The target is a nuclear transport factor 2 family protein from Sphingomonadales.

Target sequence: MAITDDNLWQAERRLWMEGAAAYDELVAPDCVMVFPGIGTMDRAGAIAGIENAPRWQELDISETRLVRFGKDVAVLAYRAEARRGDDPAYTCHCSSTYRGADAGWHLIQHQQTVTD

Starting nanobody, numbered sequentially along the chain: EVQLVESGGGLVQPGRSLTLSCAASGFSIPDYSMGWYRQAPGKQRELVAAIGKTRIAYADSVKGRFTISRDNAKNSIYLQMNSLRPEDTALYYCAAWQLVSNAEWYWGQGTQVTVSS

Predicted starting complex, target first:
Amino acid sequence: MAITDDNLWQAERRLWMEGAAAYDELVAPDCVMVFPGIGTMDRAGAIAGIENAPRWQELDISETRLVRFGKDVAVLAYRAEARRGDDPAYTCHCSSTYRGADAGWHLIQHQQTVTD
Amino acid sequence: EVQLVESGGGLVQPGRSLTLSCAASGFSIPDYSMGWYRQAPGKQRELVAAIGKTRIAYADSVKGRFTISRDNAKNSIYLQMNSLRPEDTALYYCAAWQLVSNAEWYWGQGTQVTVSS
């Protein structure tokens, strides 16, 4: 069954809001990720890294674009604004690539580029 | 002032072991994810091992040979490196981070590990 655009945006939101559990489910074994400051991480590194992060309480995804390449690759680009507690908002422009296979759709690439 | 200070590097023969240490000051390490990165000349820095609250991760190239650990009482992390190979030759950096906004990314100065006959 083909994945919908809404399902992909929901998966992206879960990766922000649910922490390591979402990464366990949604991130492919061969995924590469790039985070500000720390740089390139694979799946295992990102999961270990997110465990100490407090959960985001609010997330606004805007300036969205989703592009499909054939039936089994989708690229999401967007602006994220995330908040928790009294901390200043975290804002970045992001890209994520999902790959579909028999076992479902999984993230294979993610990058955050910090703005203000 | 936040500092991460690595020690324990050196020249060793293939097949031998080394233990790297990273002492942190200016913050409490249980509040951060921590790990070891390495960089060989002409290559990009790569994650070797990471330790979070309950999760530990290793690069595929070191699984089964390297072990990361944390001692909260000494505010330190360690990398036990067994069965060392020439391709493990690199400058090894300790790092501490949180994957969130206001991300505080701290790096040590590095300790050299050279595996050679």

Every structure and effect described here comes from a computed prediction of the interface, not from measurement.

## Variant 1: positions 32 and 33

In the binder's CDR1, Tyr32 only grazes target Asn52, while Ser33 hydrogen-bonds to Asn52 and the backbone of Ala48 and Gly49. Does mutating Tyr32 to Asn and Ser33 to Arg improve binding, or is it a liability?

It's a severe predicted liability, and the starting design remains the current lead. No reliable binding pose emerges. Arginine may be too large to sit against the target helix, though losing tyrosine could also matter.

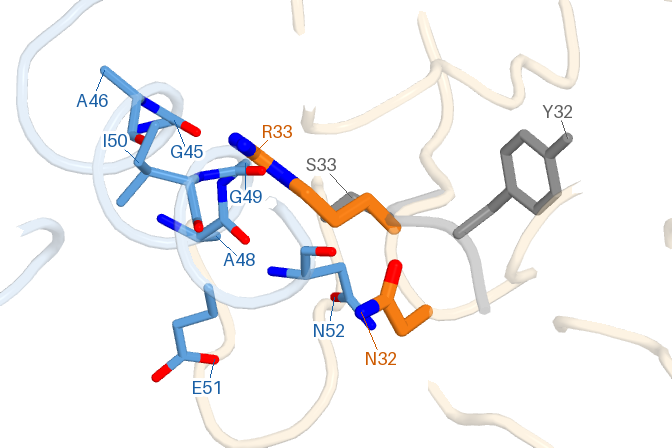
Ser33 to Arg and Tyr32 to Asn, overlaid on the earlier pose near target Ala48, Gly49 and Asn52, with old side chains gray, new ones orange and target residues blue. Each close-up shows one of several predicted models, with close polar atoms joined by dashes; the text follows the consensus of the predictions, so the two can differ.

## Variant 2: positions 52 and 101

Binder Gly52 lightly touches target Ala48, Glu51 and Asn52, and binder Ser101 skims Trp56, Arg84 and Tyr90. Does the variant with Gly52 to Arg and Ser101 to Glu hold on to the target more tightly?

Seemingly not; its modelled grip loosens sharply. Without a dependable pose, contacts cannot explain why, but replacing glycine with a long side chain may cause crowding.

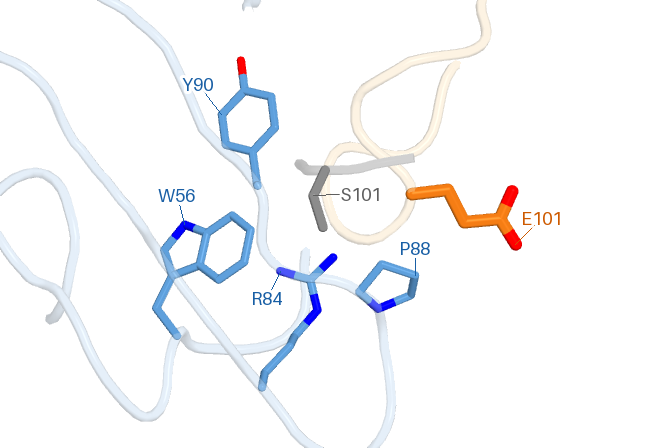
Ser101 to Glu, overlaid on the earlier pose beside target Trp56, Arg84 and Tyr90.

## Variant 3: positions 99 and 105

In CDR3, Leu99 rests against target Phe35, Met41, Ala46, Gly49 and Ile50, and Trp105 against target Gly37 and Ile38. Would Leu99 to Asn with Trp105 to Asn disrupt binding?

No, the pair enhances predicted binding, and this variant becomes the current lead. Asn99 trades the hydrophobic patch for target Ala53, while Asn105 still meets Ile38. Binder Arg45 and Trp97 gain hydrogen bonds to the target backbone, and binder Arg55 loses its salt bridge to Glu51. Either mutation could be responsible for the improvement.

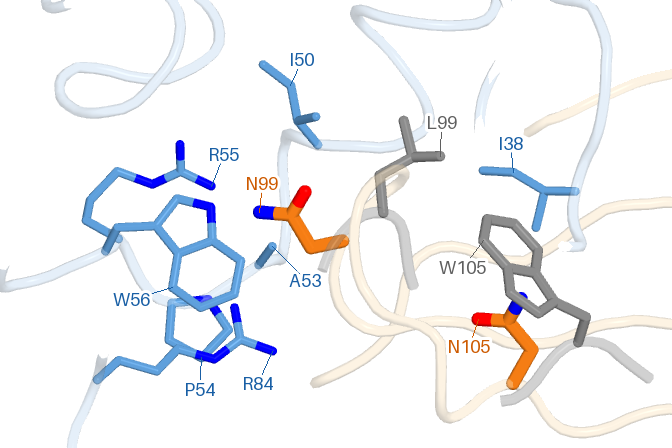
Leu99 to Asn and Trp105 to Asn, with target Ile38, Ile50 and Ala53.

## Variant 4: positions 101 and 105

Binder Ser101 now hydrogen-bonds to target Tyr90 and Gln112, and Asn105 lies against target Ile38. Does the variant with Ser101 to His and Asn105 to Phe bind less or more avidly than the current lead?

Less avidly, by prediction. His101 keeps those bonds and reaches target Trp16 and Trp56, while Phe105 retains Ile38. However, binder Tyr37 and Arg45 lose their hydrogen bonds to the target backbone, suggesting that the larger rings shift the fit.

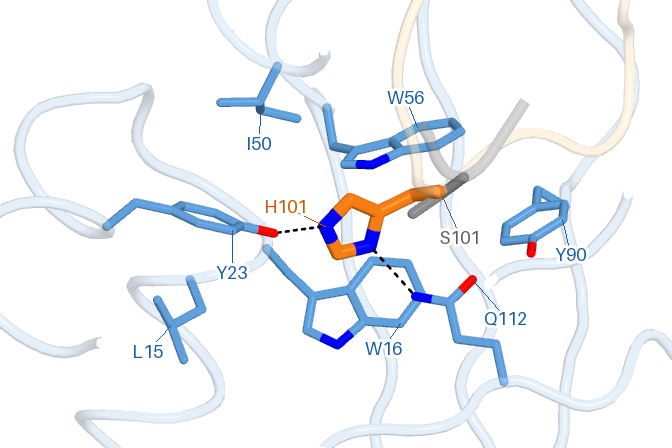
Ser101 to His among target Trp16, Trp56, Tyr90 and Gln112.

## Variant 5: positions 33 and 97

Binder Ser33 and Trp97 both hydrogen-bond to the backbone of target Gly49, and Trp97 also contacts Met41. Is Ser33 to Arg with Trp97 to Leu likely to strengthen binding?

No, it is predicted to weaken binding greatly, and no convincing pose forms. Both variants carrying Arg33 behave this way, which casts suspicion on arginine without clearing Leu97.

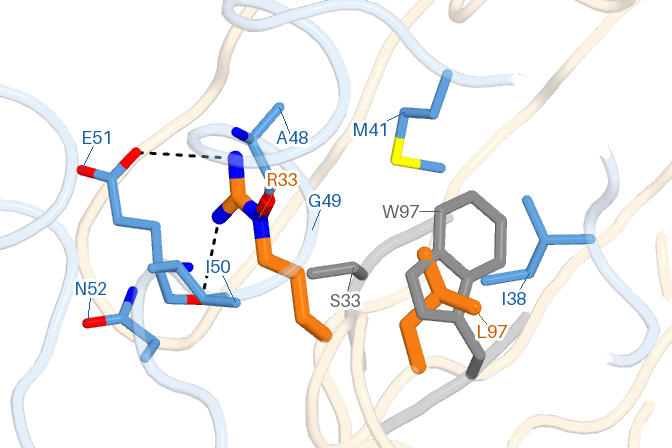
Ser33 to Arg and Trp97 to Leu, with target Ile38, Met41, Gly49 and Asn52.

## Variant 6: positions 57 and 105

Binder Ala57 touches target Ala44, and Asn105 touches target Ile38. Does Ala57 to Tyr with Asn105 to Ile hurt or help binding?

Neither, as computed, so the current lead stays. Tyr57 lies against target Asp42 and Gly45, and Ile105 against Gly37 and Ile38. Meanwhile, binder Arg45 and Lys53 each lose a hydrogen bond, and binder Arg55 approaches the like charge of target Arg43. Gains and losses may cancel.

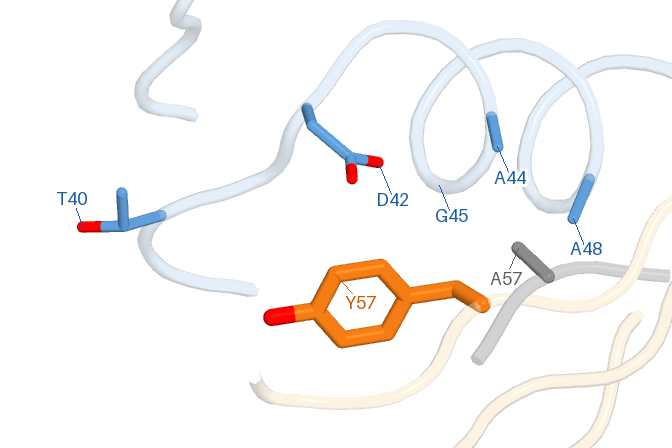
Ala57 to Tyr beside target Asp42, Ala44 and Gly45.

## Variant 7: positions 55 and 105

Binder Arg55 forms a salt bridge with target Asp24 and lies along Ile47, Ala48 and Glu51; binder Asn105 contacts Ile38. Does Arg55 to Lys with Asn105 to Asp improve binding, or is it a liability?

It's a predicted liability. Lys55 keeps the helix contacts but loses the salt bridge, perhaps because lysine has a shorter reach. Asp105 scarcely meets Ile38, a nonpolar neighbour unlikely to favor a charge. Both mutations may contribute.

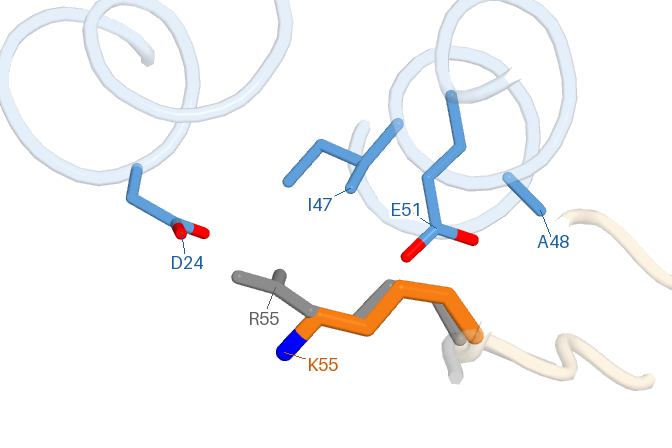
Arg55 to Lys, with target Asp24, Ile47, Ala48 and Glu51.

## Variant 8: position 99

Binder Asn99 rests on target Ala53. Does the Asn99 to Leu variant hold on to the target more tightly?

Seemingly yes; its predicted grip tightens, and it becomes the current lead. Leucine returns to target Phe35, Ala46, Gly49 and Ile50, and binder Val100 gains contact with Trp16, Trp56 and Tyr90. Burying these nonpolar surfaces apparently outweighs the hydrogen bonds lost by binder Arg45, Trp97 and Gln98. This design differs from the start only by Trp105 to Asn, isolating that mutation as favorable.

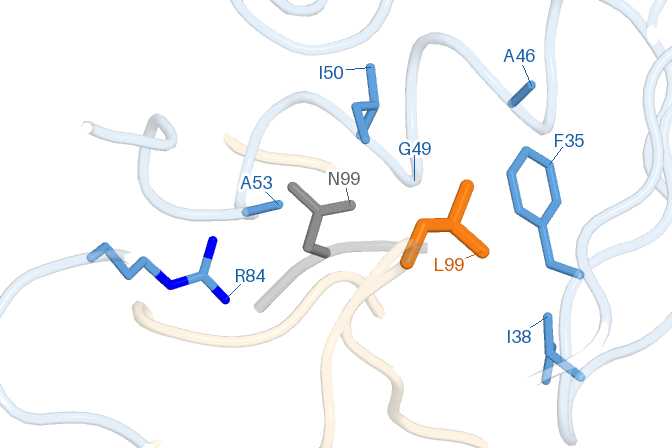
Asn99 to Leu among target Phe35, Ala46, Ile50 and Ala53.

## Variant 9: positions 33 and 101

Binder Ser33 hydrogen-bonds to target Ala48, Gly49 and Asn52, while Ser101 now just brushes target Arg84 and Tyr90. Does the variant with Ser33 to Ala and Ser101 to Thr bind less or more avidly than the current lead?

Less avidly, in the model. Ala33 touches Ala48 but has no hydroxyl to make serine's bonds. Thr101 gains a hydrogen bond to Arg84, while binder Asn102 loses one to target Ala89. The missing hydroxyl is a plausible cause, though it is not tested alone.

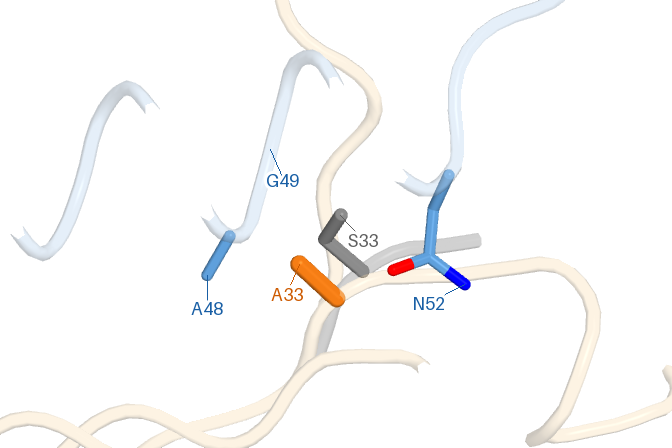
Ser33 to Ala beside target Ala48, Gly49 and Asn52.

## Variant 10: positions 31 and 57

Binder Asp31 hardly reaches target Asn52, and Ala57 sits against target Ala44. Is Asp31 to Asn with Ala57 to Leu likely to strengthen binding?

No, weaker binding is expected. Asn31 stays peripheral, while Leu57 spreads across target Ala44, Ile47 and Ala48. Binder Ser33, Arg55 and Val100 lose their packing against Gly49, Ala48 and Trp16, respectively, so leucine may gain its contacts by nudging the binder out of position.

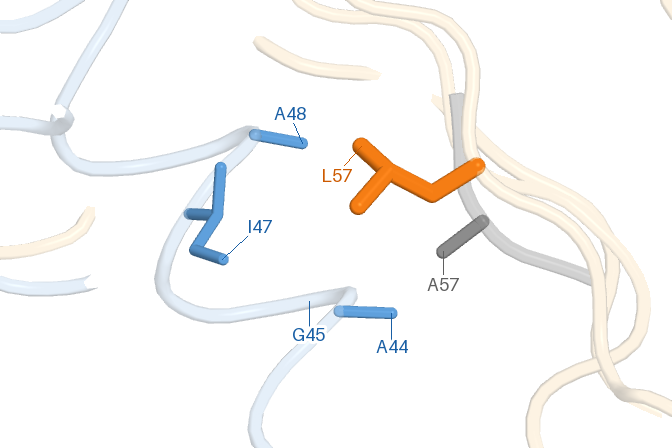
Ala57 to Leu, with target Ala44, Ile47 and Ala48.

## Variant 11: positions 50 and 55

Binder Ala50 grazes target Ala48, while Arg55 runs along the same helix and pairs with target Asp24. Would Ala50 to Leu with Arg55 to Tyr disrupt binding?

Yes, predicted binding is badly disrupted, leaving no trustworthy pose. Tyrosine cannot replace the salt bridge, and leucine may crowd the helix, but their effects cannot be separated.

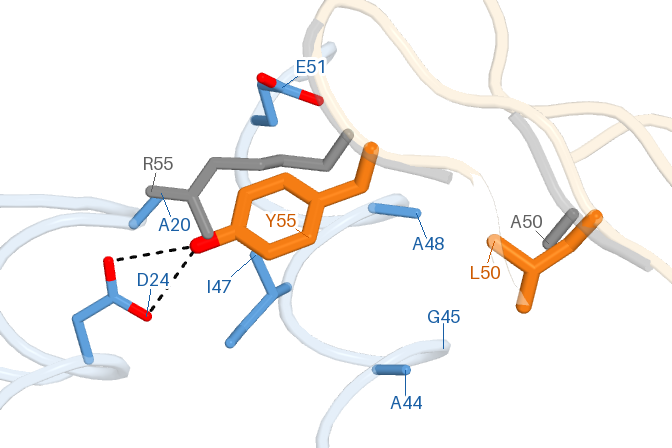
Arg55 to Tyr and Ala50 to Leu near target Asp24, Ala48 and Glu51.

## Variant 12: positions 31 and 50

Binder Asp31 and Ala50 make only marginal contact with target Asn52 and Ala48, respectively. Does Asp31 to Ser with Ala50 to Asn hurt or help binding?

Neither, according to the prediction, and the mutations are not kept. Ser31 remains at the margin. Asn50 hydrogen-bonds to the backbone of target Gly45, but binder Ser33 loses its bonds to Gly49 and Asn52, possibly an even exchange.

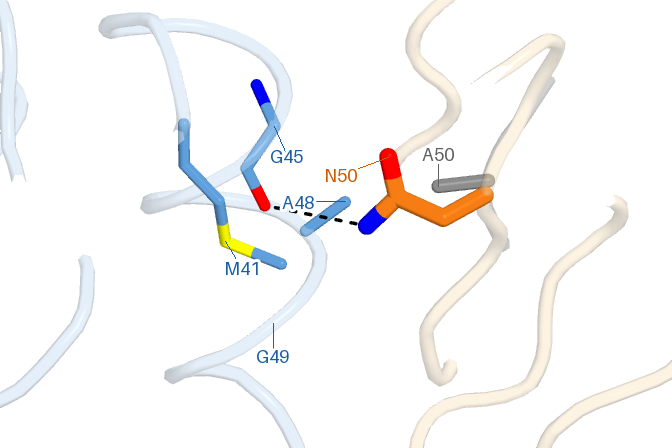
Ala50 to Asn beside target Gly45, Ala48 and Gly49.

## Variant 13: positions 33 and 57

Binder Ser33 nestles against target Gly49, and Ala57 against target Ala44. Does the variant with Ser33 to His and Ala57 to Trp hold on more tightly?

Seemingly not; its computed grip is far looser, and its placement is uncertain. Both mutations put rings where small side chains face the helix, so crowding is a reasonable guess.

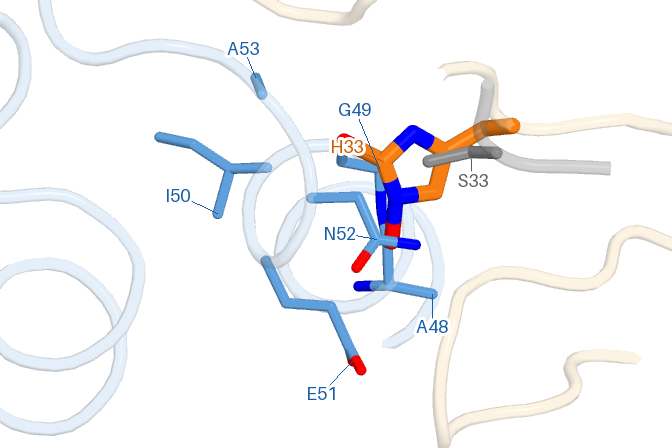
Ser33 to His, with target Ala48, Gly49 and Asn52.

## Variant 14: positions 30 and 97

The backbone of binder Pro30 hydrogen-bonds to target Asn52, and Trp97 presses against target Ile38 and Met41. Would Pro30 to Glu with Trp97 to Phe disrupt binding?

No, it enhances modelled binding, and both mutations join the current lead. Glu30 preserves the backbone bond, and Phe97 keeps tryptophan's partners while adding Gly49. Binder Leu99 gains contact with Ile38 and a backbone-to-backbone hydrogen bond with Gly49. The smaller ring may let CDR3 settle closer, although Glu30 could share the credit.

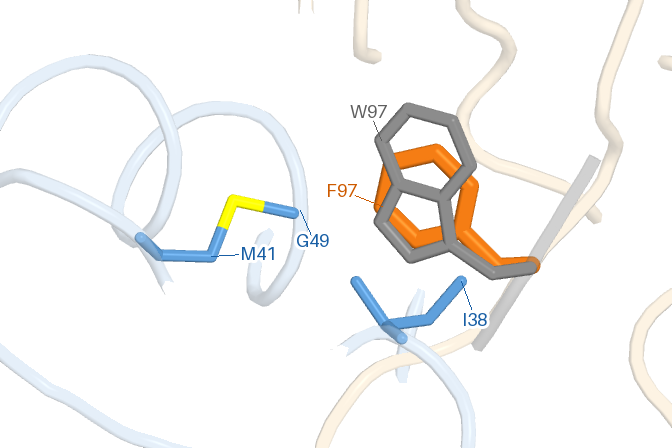
Trp97 to Phe among target Ile38, Met41 and Gly49.

## Variant 15: positions 32 and 52

Binder Tyr32 skims target Asn52, and binder Gly52 skims Ala48, Glu51 and Asn52. Does the variant with Tyr32 to Asn and Gly52 to Ala bind less or more avidly than the current lead?

Far less avidly, by prediction. Asn32 remains marginal, while Ala52 presses on Ala48 and Glu51. Binder Glu30 and Ser33 lose their hydrogen bonds to target Asn52, and Phe97 leaves Ile38. The added methyl may push the helix away, or losing tyrosine may unsettle CDR1.

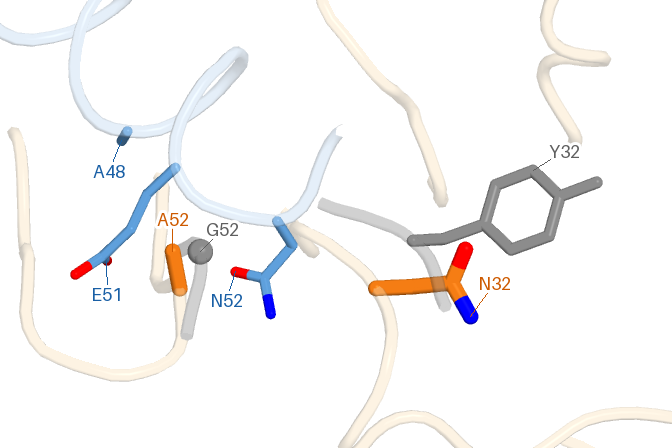
Gly52 to Ala and Tyr32 to Asn near target Ala48, Glu51 and Asn52.

## Variant 16: position 102

Binder Asn102 hydrogen-bonds to the backbone of target Pro88 and Ala89 and leans on Tyr90. Is Asn102 to Ser likely to strengthen binding?

No, it is expected to weaken binding. Ser102 makes only glancing contact with Pro88 and Tyr90, and the hydrogen bonds disappear. Serine is probably too short to reach the loop as the amide does.

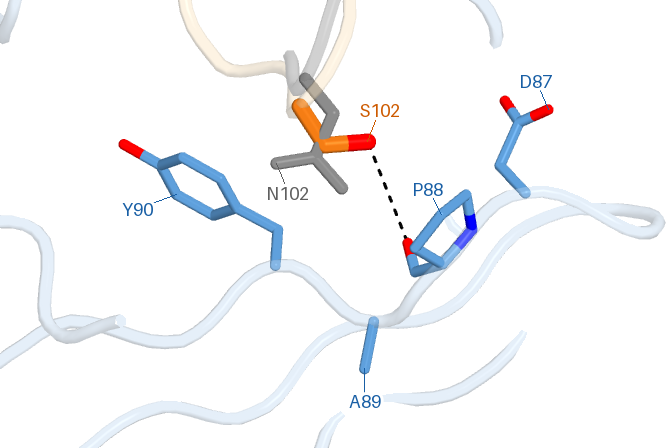
Asn102 to Ser beside target Pro88, Ala89 and Tyr90.

## Variant 17: position 32

Binder Tyr32 has only slight contact with target Asn52. Does Tyr32 to Leu hurt or help binding?

It hurts predicted binding greatly. Leu32 touches Asn52 just as lightly, so direct contact does not explain the loss. Elsewhere, binder Ser33 switches from the side chain of Asn52 to its backbone, Leu99 loses its bond to target Gly49, and Val100 leaves target Trp16. Tyrosine may brace the binding loops, which would also fit both Asn32 variants.

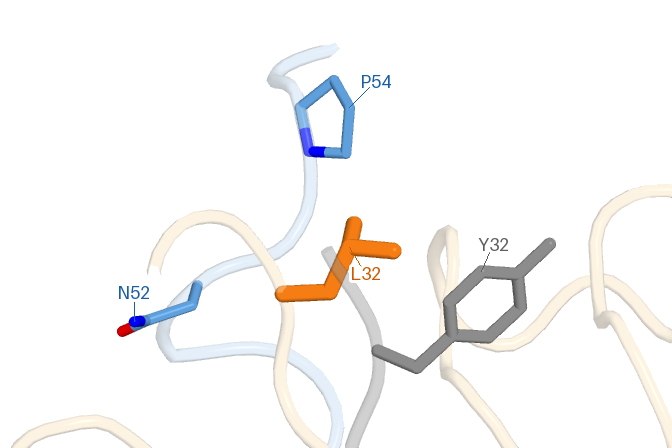
Tyr32 to Leu, with target Asn52 and Pro54.

## Variant 18: positions 33 and 101

Binder Ser33 hydrogen-bonds to target Ala48, Gly49 and Asn52, and Ser101 now bonds to target Arg84. Does Ser33 to Asp with Ser101 to Tyr improve binding, or is it a liability?

It's a major liability in the model. Asp33 hydrogen-bonds to the backbone of target Ile50, Glu51 and Asn52, but brings its negative charge close to that of Glu51. Tyr101 contacts target Trp56, Arg84 and Asp87, while binder Glu30 and Lys53 lose their bonds to Asn52. Repulsion or added bulk may outweigh the new contacts.

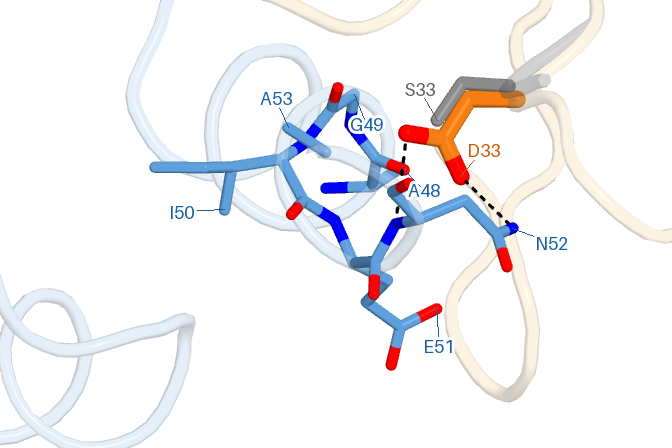
Ser33 to Asp near target Gly49, Ile50, Glu51 and Asn52.

## What the target wants

The best design overall is variant 14, which carries Pro30 to Glu, Trp97 to Phe and Trp105 to Asn and is predicted to bind far better than the start.

Final sequence: EVQLVESGGGLVQPGRSLTLSCAASGFSIEDYSMGWYRQAPGKQRELVAAIGKTRIAYADSVKGRFTISRDNAKNSIYLQMNSLRPEDTALYYCAAFQLVSNAENYWGQGTQVTVSS

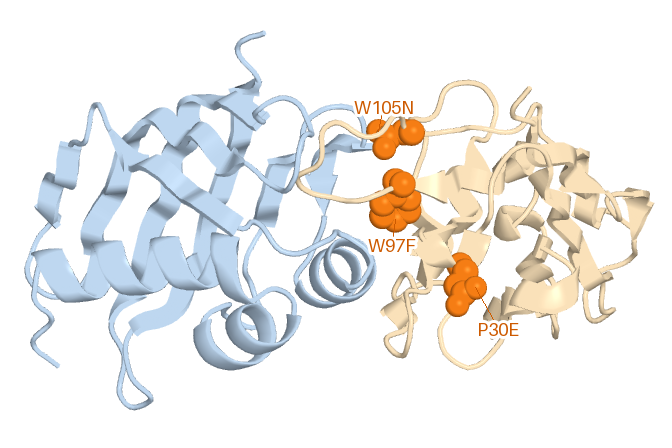
The final complex, with the target pale blue, the binder pale orange and side chains that differ from the start as orange spheres.

Along the target's helix from Ala44 to Glu51, and at adjoining Asn52, the predictions favor a close fit by small binder residues: a hydrogen-bonding serine at 33, glycine at 52 and alanine at 50 and 57. Much of this evidence comes from paired mutations, and Asn50 and Tyr57 each appear in a neutral variant. The backbones of binder Glu30, Lys53 and Thr54 add hydrogen bonds here, while Arg55 supplies a long, positive side chain that reaches target Asp24.

In CDR3, the predictions favor hydrophobic side chains at the center: Phe97 against target Ile38 and Met41, Leu99 against Phe35 and Ile50, and Val100 among Trp16, Trp56 and Tyr90. Neutral amides suit the edges, with Asn102 reaching the target backbone at Pro88 and Ala89, and asparagine preferred to tryptophan at 105.

The predictions argue against bulk or charge at binder position 33, any side chain at 52, a polar residue at 99 and a shorter one at 102. No variant that enlarges Ser101 comes out ahead, even when it adds contacts. They also favor keeping Tyr32, although it hardly meets the target.